# A minibinder against the quinol monooxygenase YgiN

The starting design is a 73-residue minibinder that lies against YgiN from Geodermatophilus, pairing its first strand with a strand of the target.

Target sequence: MSLLVIHLCWTDAGPEELARLQRLLPPVRLLREGPCLHRRTWPSGSRVLGIEVWGDDDAARRHLDELPLDSVAAGLEAPTVVVLVFPEAYRSVLPIVVGTTGEDRDVLSPFAAASARR

Starting design: GKIKEFKVPPDENPKIEPVKNPEYEPYLGRYDVGALYPIAEIDGKRYRATVIIFTDKETGERFVVEVELEELN

Structure prediction before any mutation:
């Protein structure tokens, strides 16, 4: 079973579009039900960037097929999408679901580094 | 239409390599910062992907923070 890392870029996206997008595509951060293992979206200049990790190829493909409609619902054109398809052995090093904590210890957000680079 | 897909070749023992980048220094108290550098191929062209991964030292949770592609000649 492949592991998919998906990079997303929506152009001409402001705060209102981001808020709508995040209601349609909510963040996935820790132990979540379903095949999407991780999802974050954040603003970068006049764009919204996203990274997702999926553990089910068919579910990821259905999501990608629906993504243009979700984007239009948020007031955006379809994003530019890059998919890296990793063999199953990479699960040992790529994002995992951890069943040990629900506590939000927000010392530093890992995504602040990505946002700051813009 | 605007989807680019890259298949990463098999690696039975992938390893995250440590990253030395001053930009990440503030995060090193909480996270280990590393990267994967897979070679990916589409339509016969080869690319180096840089996939930056933060690993939370306390929980073991990993985050893909950045993905960058560079075409190889």
């Amino acid at each position: 079973m492949s592991l998919l890392v998906i990079h997303l870029c929506w152009t001409d996206a402001g705060p209102e579009e981001l808020a709508r997008l995040q209601r349609l595509l909510p963040p996935v951060r820790l132990l979540r039900e379903g095949p999407c293992l991780h999802r974050r979206t954040w603003p970068s200049g006049s764009r919204v960037l996203g990274i997702e990790v999926w553990g089910d190829d068919d579910a990821a493909r259905r999501h990608l097929d629906e993504l243009p409609l979700d984007s239009v619902a948020a007031g955006l054109e379809a994003p530019t999408v890059v998919v890296l398809v990793f063999p199953e052995a990479y699960r040992s090093v790529l994002p995992i679901v951890v069943g040990t904590t629900g506590e939000d210890r927000d010392v530093l957000s890992p995504f602040a580094a990505a946002s700051a680079r813009r | 239409g605007k989807i680019k897909e890259f298949k990463v070749p098999p690696d039975e023992n992938p390893k995250i390599e440590p990253v030395k980048n001053p930009e990440y220094e503030p995060y090193l108290g909480r996270y280990d910062v590393g990267a994967l550098y897979p070679i990916a191929e589409i339509d016969g062209k080869r690319y180096r992907a840089t996939v930056i991964i933060f690993t939370d030292k306390e929980t073991g949770e990993r985050f893909v923070v950045e993905v960058e592609l560079e075409e190889l000649n």

Binder Lys2, Lys4, Phe6 and Val8 make backbone hydrogen bonds along target Val81, Val83 and Val85. Binder Pro14, Ile16 and Leu36 gather around target Val93. On binder strand 5, Phe63 meets target His38, Pro110 and Phe111, while Val64 meets Ile51, Val53 and Pro95. The binder's helix rests against target Ala113 and Arg117.

All structures and binding effects here come from computation, not measurement. Each round is compared with the working design, the best one up to that point.

## Strand 5 and nearby loops

Round 1 makes E66I, and predicted binding is diminished. Binder Glu66 only grazes target Ile51 and Arg117, whereas isoleucine packs against His7 and Leu84 and makes a backbone hydrogen bond to His7. Binder Leu36 and Arg62 lose target Val93, however, and Tyr31 loses Pro110, so the local gain may cost fit elsewhere.

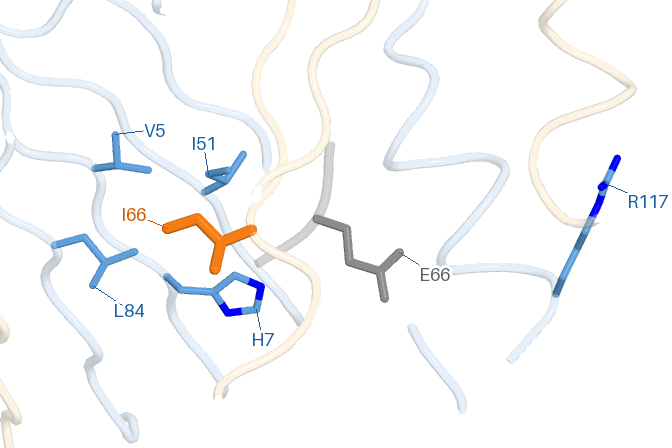
E66I near target His7, Ile51, Leu84 and Arg117, with the old side chain gray, the new one orange and target residues blue. In every panel, a dashed line is a polar contact in that particular model; only those that persist from model to model count as bonds in the text.

In round 2, Y37N is expected to strengthen binding, and it enters the working design. Neither side chain holds a steady contact from this binder loop. Binder Phe54 newly packs against target Ala113, but the contacts offer no clear explanation.

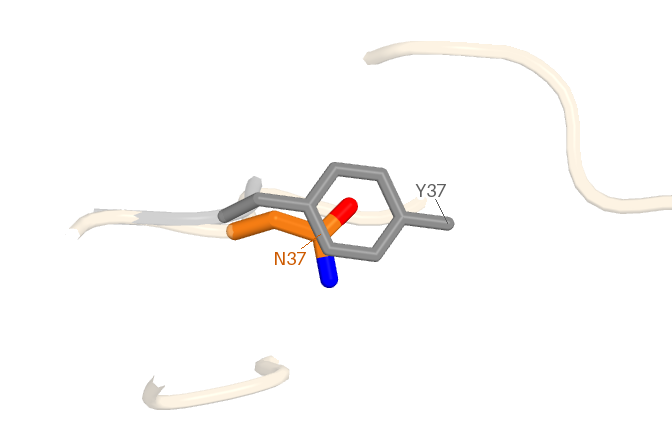
Y37N, with no target residue close enough to draw.

Round 3 combines G1E, E61L and V65P, which probably leave the binder holding less tightly. Binder positions 1 and 61 have little contact either way. Pro65 keeps target Phe111 but loses the valine's contact with Pro110, and the binder's helix loses contacts with Leu108 and Ala113. Proline lacks a backbone NH and may disturb the strand, though its effect is not isolated.

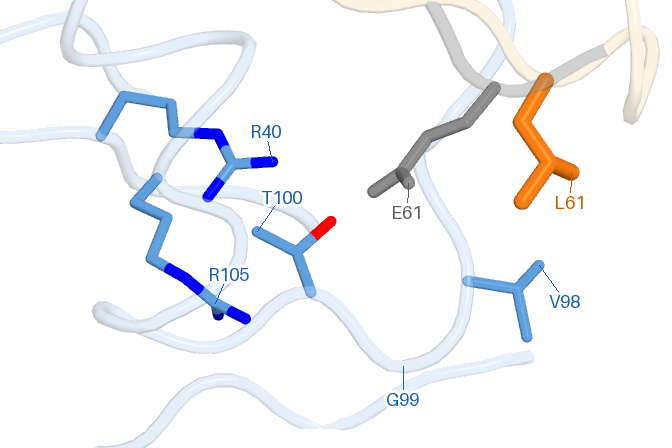
E61L near target Val98, Gly99 and Thr100.

Round 4 tests P9D, L36A and F63M; modelled binding is roughly preserved, and the working design stays as it is. Binder position 9 remains marginal, and Ala36 gives up the leucine's packing on target Tyr90, Val93 and Leu94. Met63 keeps target His38 and Phe111 and trades Pro110 for Arg40 and Val107. Losses and gains may be cancelling.

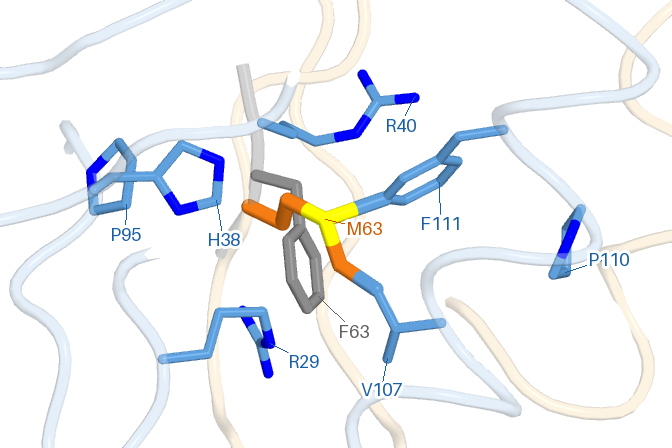
F63M among target His38, Arg40, Val107, Pro110 and Phe111.

## The binder's sheet and helix

In round 5, V8T, F63L and E68M are predicted to weaken binding. Binder Thr8 keeps the strand pairing and adds a hydrogen bond to the backbone of target Val85, but of the valine's packing on Val85, Phe86, Pro87 and Tyr90, only Phe86 remains. Leu63 merely brushes target His38 and Pro95, and Met68 cannot keep the glutamate's salt bridge to Arg117. Any of these losses could contribute.

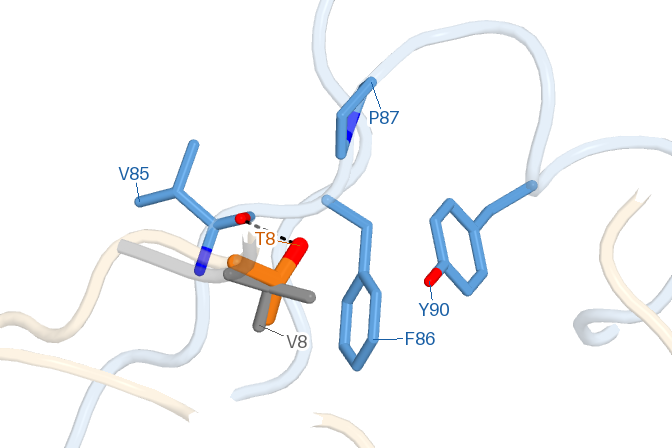
V8T beside target Val85, Phe86, Pro87 and Tyr90.

Round 6 brings I16K, Y24H and V65I, with a looser hold as the likely result. Binder Lys16 still packs against target Val93, but His24 loses the tyrosine's packing on Ala113 and Arg117 and its hydrogen bond to Arg117. Ile65 keeps target Phe111, drops Pro110 and gains a backbone hydrogen bond to Ser115. Binder Tyr27 also loses contacts, suggesting a less well seated helix.

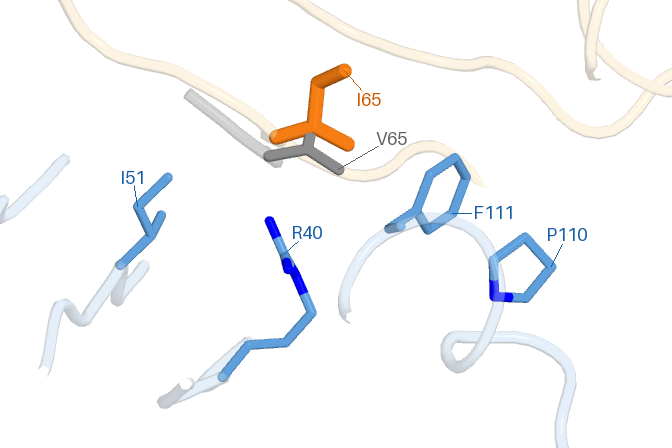
V65I near target Arg40, Ile51, Pro110 and Phe111.

Round 7 makes L36W, R62W and V64M; predicted binding is greatly diminished, and the variant cannot be placed reliably on the target. The original binder residues cover target Ile51 and the stretch from Tyr90 to Pro95. Enlarging them all at once may overcrowd that surface, but without a dependable structure this is conjecture.

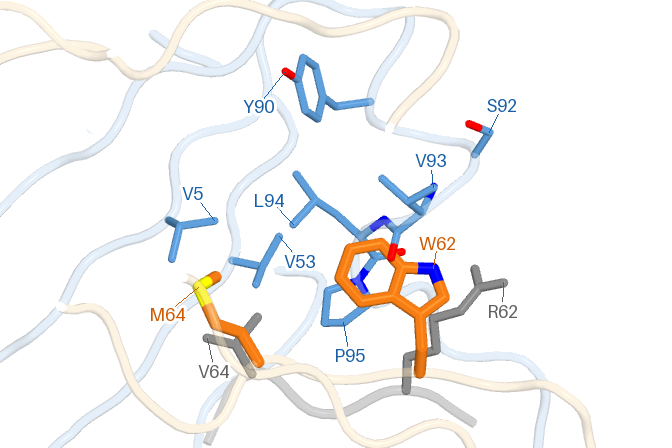
V64M and R62W laid onto the earlier design's pose, near target Val5, Val53, Val93 and Pro95.

In round 8, P9L, R30K and V64I are expected to strengthen binding greatly, and all three join the working design. Binder Ile64 keeps target Ile51 and Pro95 and reaches Val5, plausibly filling this nonpolar pocket better with its extra carbon. Binder Arg30 sits near the like charge of target Arg105, whereas Lys30 makes no steady contact. Leu9, like the proline, only skims target Pro87 and Tyr90. No substitution can take sole credit, and the gain comes despite lost helix contacts with target Leu108 and Ala113.

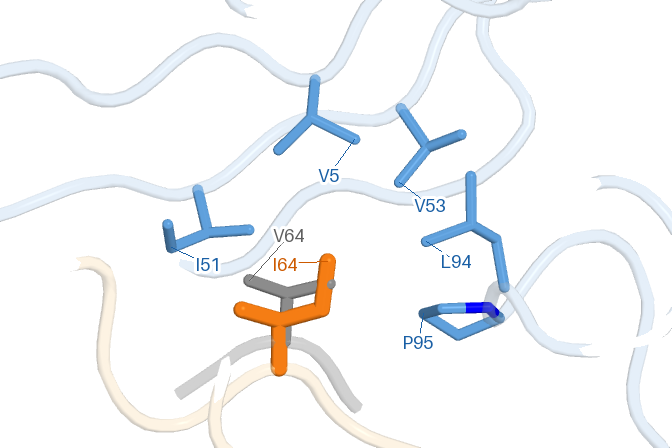
V64I among target Val5, Ile51, Val53, Leu94 and Pro95.

## Around the rim of the interface

Round 9 tries P14I, which probably leaves the binder holding about as tightly, and it is not kept. Both side chains pack against target Ala89, Tyr90 and Val93, so this patch seems to accept either nonpolar shape.

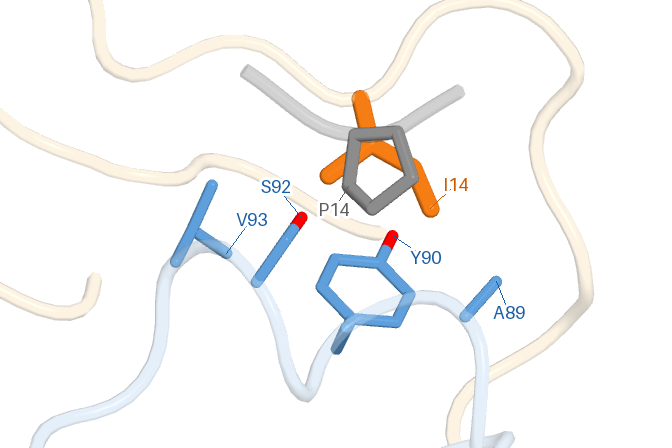
P14I against target Ala89, Tyr90 and Val93.

Round 10 combines I3M, F54L and V67Y, and modelled binding falls. Binder Met3 adds target Leu64 to the existing contact with Val81, and Leu54 remains peripheral. Tyr67 packs against target His7 and Val82, where valine makes only glancing contacts. Meanwhile binder Arg62 loses its packing on target Val93 and Phe63 loses Phe111, so the added bulk may be shifting strand 5.

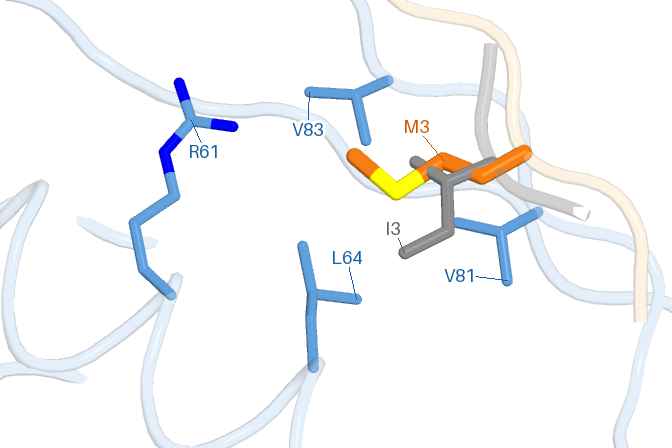
I3M near target Arg61, Leu64, Val81 and Val83.

In round 11, G29D is predicted to leave binding essentially unchanged and is set aside. This position on the binder's helix has no steady target contact with either residue. Binder Lys30 now lies near the like charge of target Arg105, without evident cost.

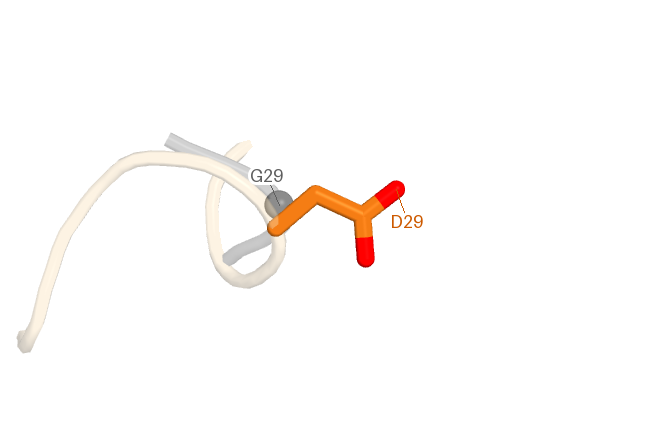
G29D, with no target residue near enough to show.

Round 12 makes Y27F, which likely binds about as well and is not adopted. Binder Tyr27 packs against target Pro110 and Ala113 and hydrogen bonds to the backbone of Ala114. Phenylalanine loses that bond but packs against Pro110 and Ala114, suggesting that the hydroxyl is dispensable.

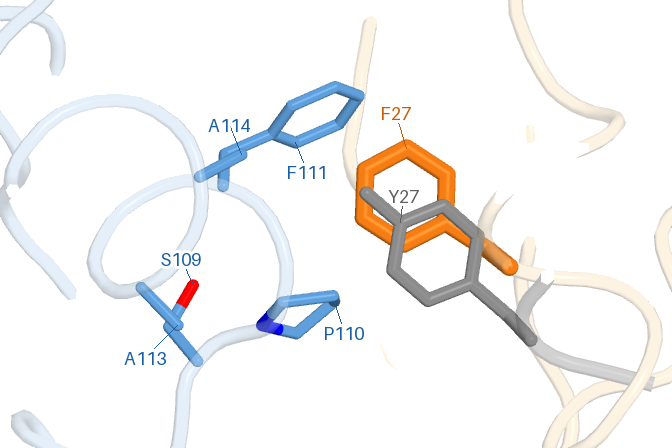
Y27F beside target Pro110, Ala113 and Ala114.

Round 13 tests E61H; computed binding is about the same, so glutamate stays. Binder Glu61 brushes target Gly99 and Thr100, and histidine brushes Val98. Such light contact probably leaves little to gain or lose.

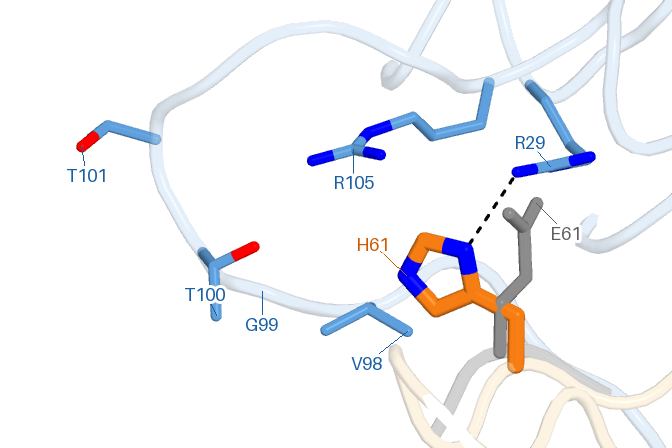
E61H near target Val98, Gly99 and Thr100.

## Strands 1, 4 and 5

In round 14, E23Y, I53Q and L69K are expected to weaken binding greatly. Binder Tyr23 keeps target Arg117 and adds packing and a hydrogen bond at Ala114. Gln53 hydrogen bonds to the backbone of target Val93, which isoleucine only grazes, and Lys69 loses the leucine's light contact with Val82 and Leu84. Binder Leu36 loses target Tyr90, and Arg62 stops packing on Val93. Replacing hydrophobic strand residues with polar ones may unsettle the binder itself.

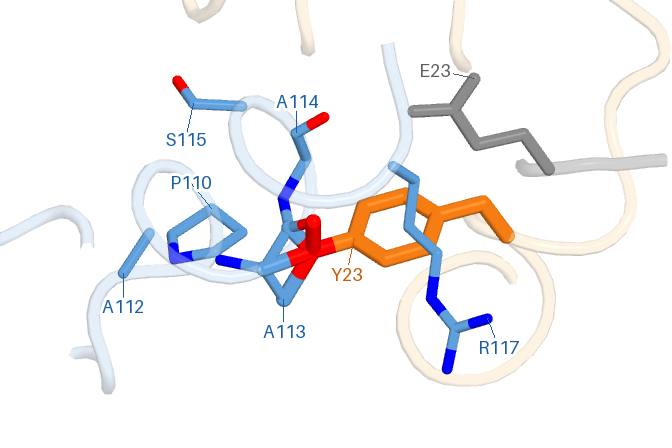
E23Y beside target Ala113, Ala114 and Arg117.

Round 15 brings K4E, L9P and E12P, which probably leave the binder holding far less tightly. Binder Glu4 keeps the backbone bonds to target Val81 and Val83, and positions 9 and 12 stay marginal. Binder Phe63 loses target Phe111, but that also happens in neutral rounds, so the contacts do not explain the drop. The prolines may constrain the binder's loop unfavorably.

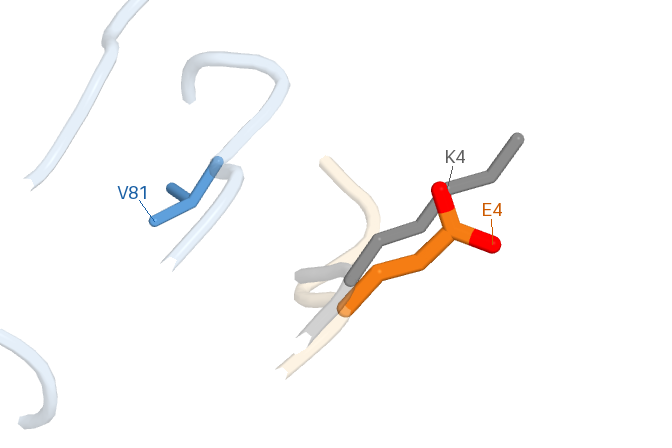
K4E beside target Val81.

Round 16 makes I53Y, and predicted binding declines. Binder Tyr53 goes beyond the isoleucine's light touch, hydrogen bonding to the backbone of target Val93 and packing against Pro95. Binder Arg62, however, loses its bond to target Ser92 and its packing on Val93. As with glutamine earlier, a polar group reaching Val93 seems to compete with Arg62.

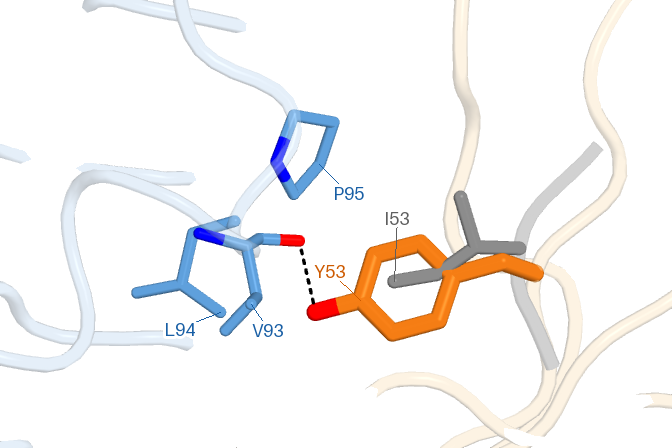
I53Y near target Val93, Leu94 and Pro95.

In round 17, I64Y is predicted to weaken binding sharply. Binder Tyr64 keeps the isoleucine's partners, target Val5, Ile51 and Pro95, and adds Val53 and Leu94. Despite the wider contact, a rigid ring with a polar tip is probably too large for this nonpolar pocket.

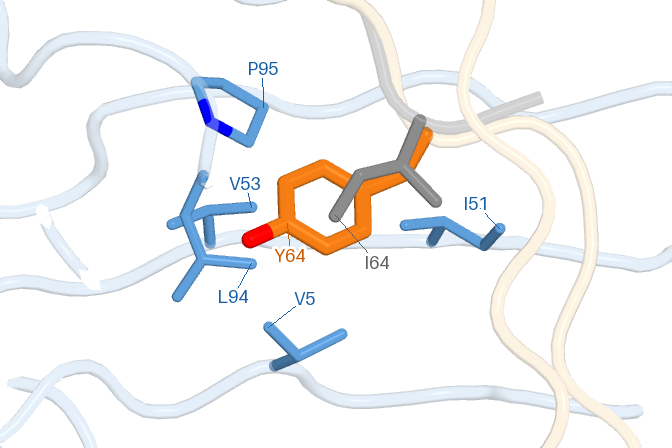
I64Y among target Val5, Ile51, Val53, Leu94 and Pro95.

Round 18 tries K7S, which likely binds just as tightly and is not carried forward. Both residues only skim target Val85, so this binder side chain appears to contribute little.

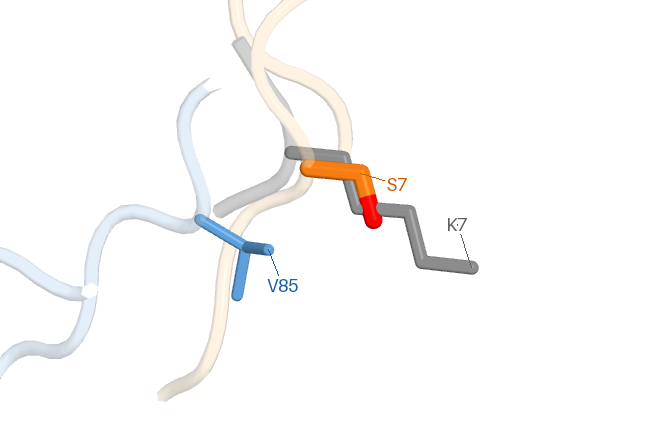
K7S beside target Val85.

Round 19 combines F6M, Y31W and R62I; modelled binding is diminished. Binder Met6 keeps the strand pairing and target Leu84 but loses Val82. Trp31 keeps target Pro110 and adds a hydrogen bond to the backbone of Leu108. Ile62 packs against target Pro95 and Val97 but cannot replace the arginine's bonds to the backbone of Ser92 and Val93. The losses at positions 6 and 62 are both plausible causes.

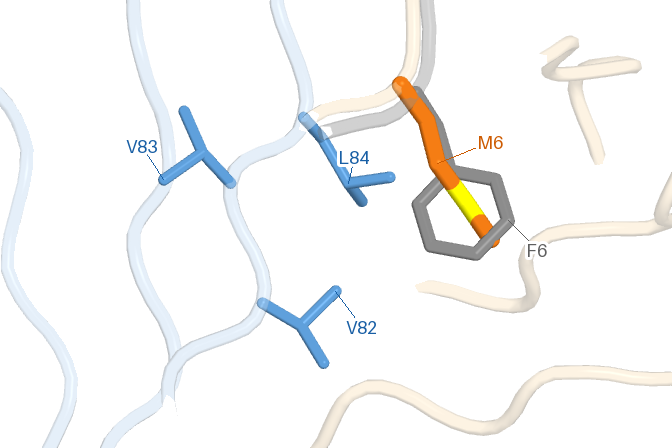
F6M against target Val82, Val83 and Leu84.

## What the target wants from a binder

The best design overall comes from round 8 and carries P9L, R30K, Y37N and V64I. It is predicted to bind far better than the starting design, with a confidently modelled interface.

Final design: GKIKEFKVLPDENPKIEPVKNPEYEPYLGKYDVGALNPIAEIDGKRYRATVIIFTDKETGERFIVEVELEELN

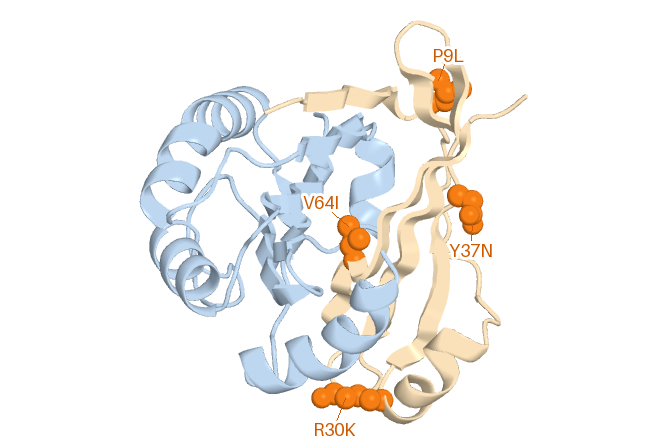
The whole final complex, with the target pale blue, the binder pale orange and side chains that differ from the start as orange spheres.

The predictions favor a binder strand paired along target Val81 to Val85, with hydrophobic Phe6 and Val8 covering the neighboring side chains. They favor a compact, branched hydrophobe such as isoleucine at binder position 64, against target Val5, Ile51 and Pro95. Around target Tyr90 and Val93, they favor nonpolar packing, with either proline or isoleucine at binder position 14, and Arg62 bonding to the target backbone. Binder Phe63 and Val65 cover target Phe111, and either aromatic ring tried at position 27 suits Pro110.

Binder Asn37 is favored for reasons the contacts leave open, and Leu9 and Lys30 only as part of a group. Binder positions 7, 29 and 61 tolerate the single substitutions tried. The predictions argue against tyrosine at 53 or 64, isoleucine at 66, and enlarging 36, 62 and 64 together. New contacts repeatedly fail to improve predicted binding when established ones nearby are lost.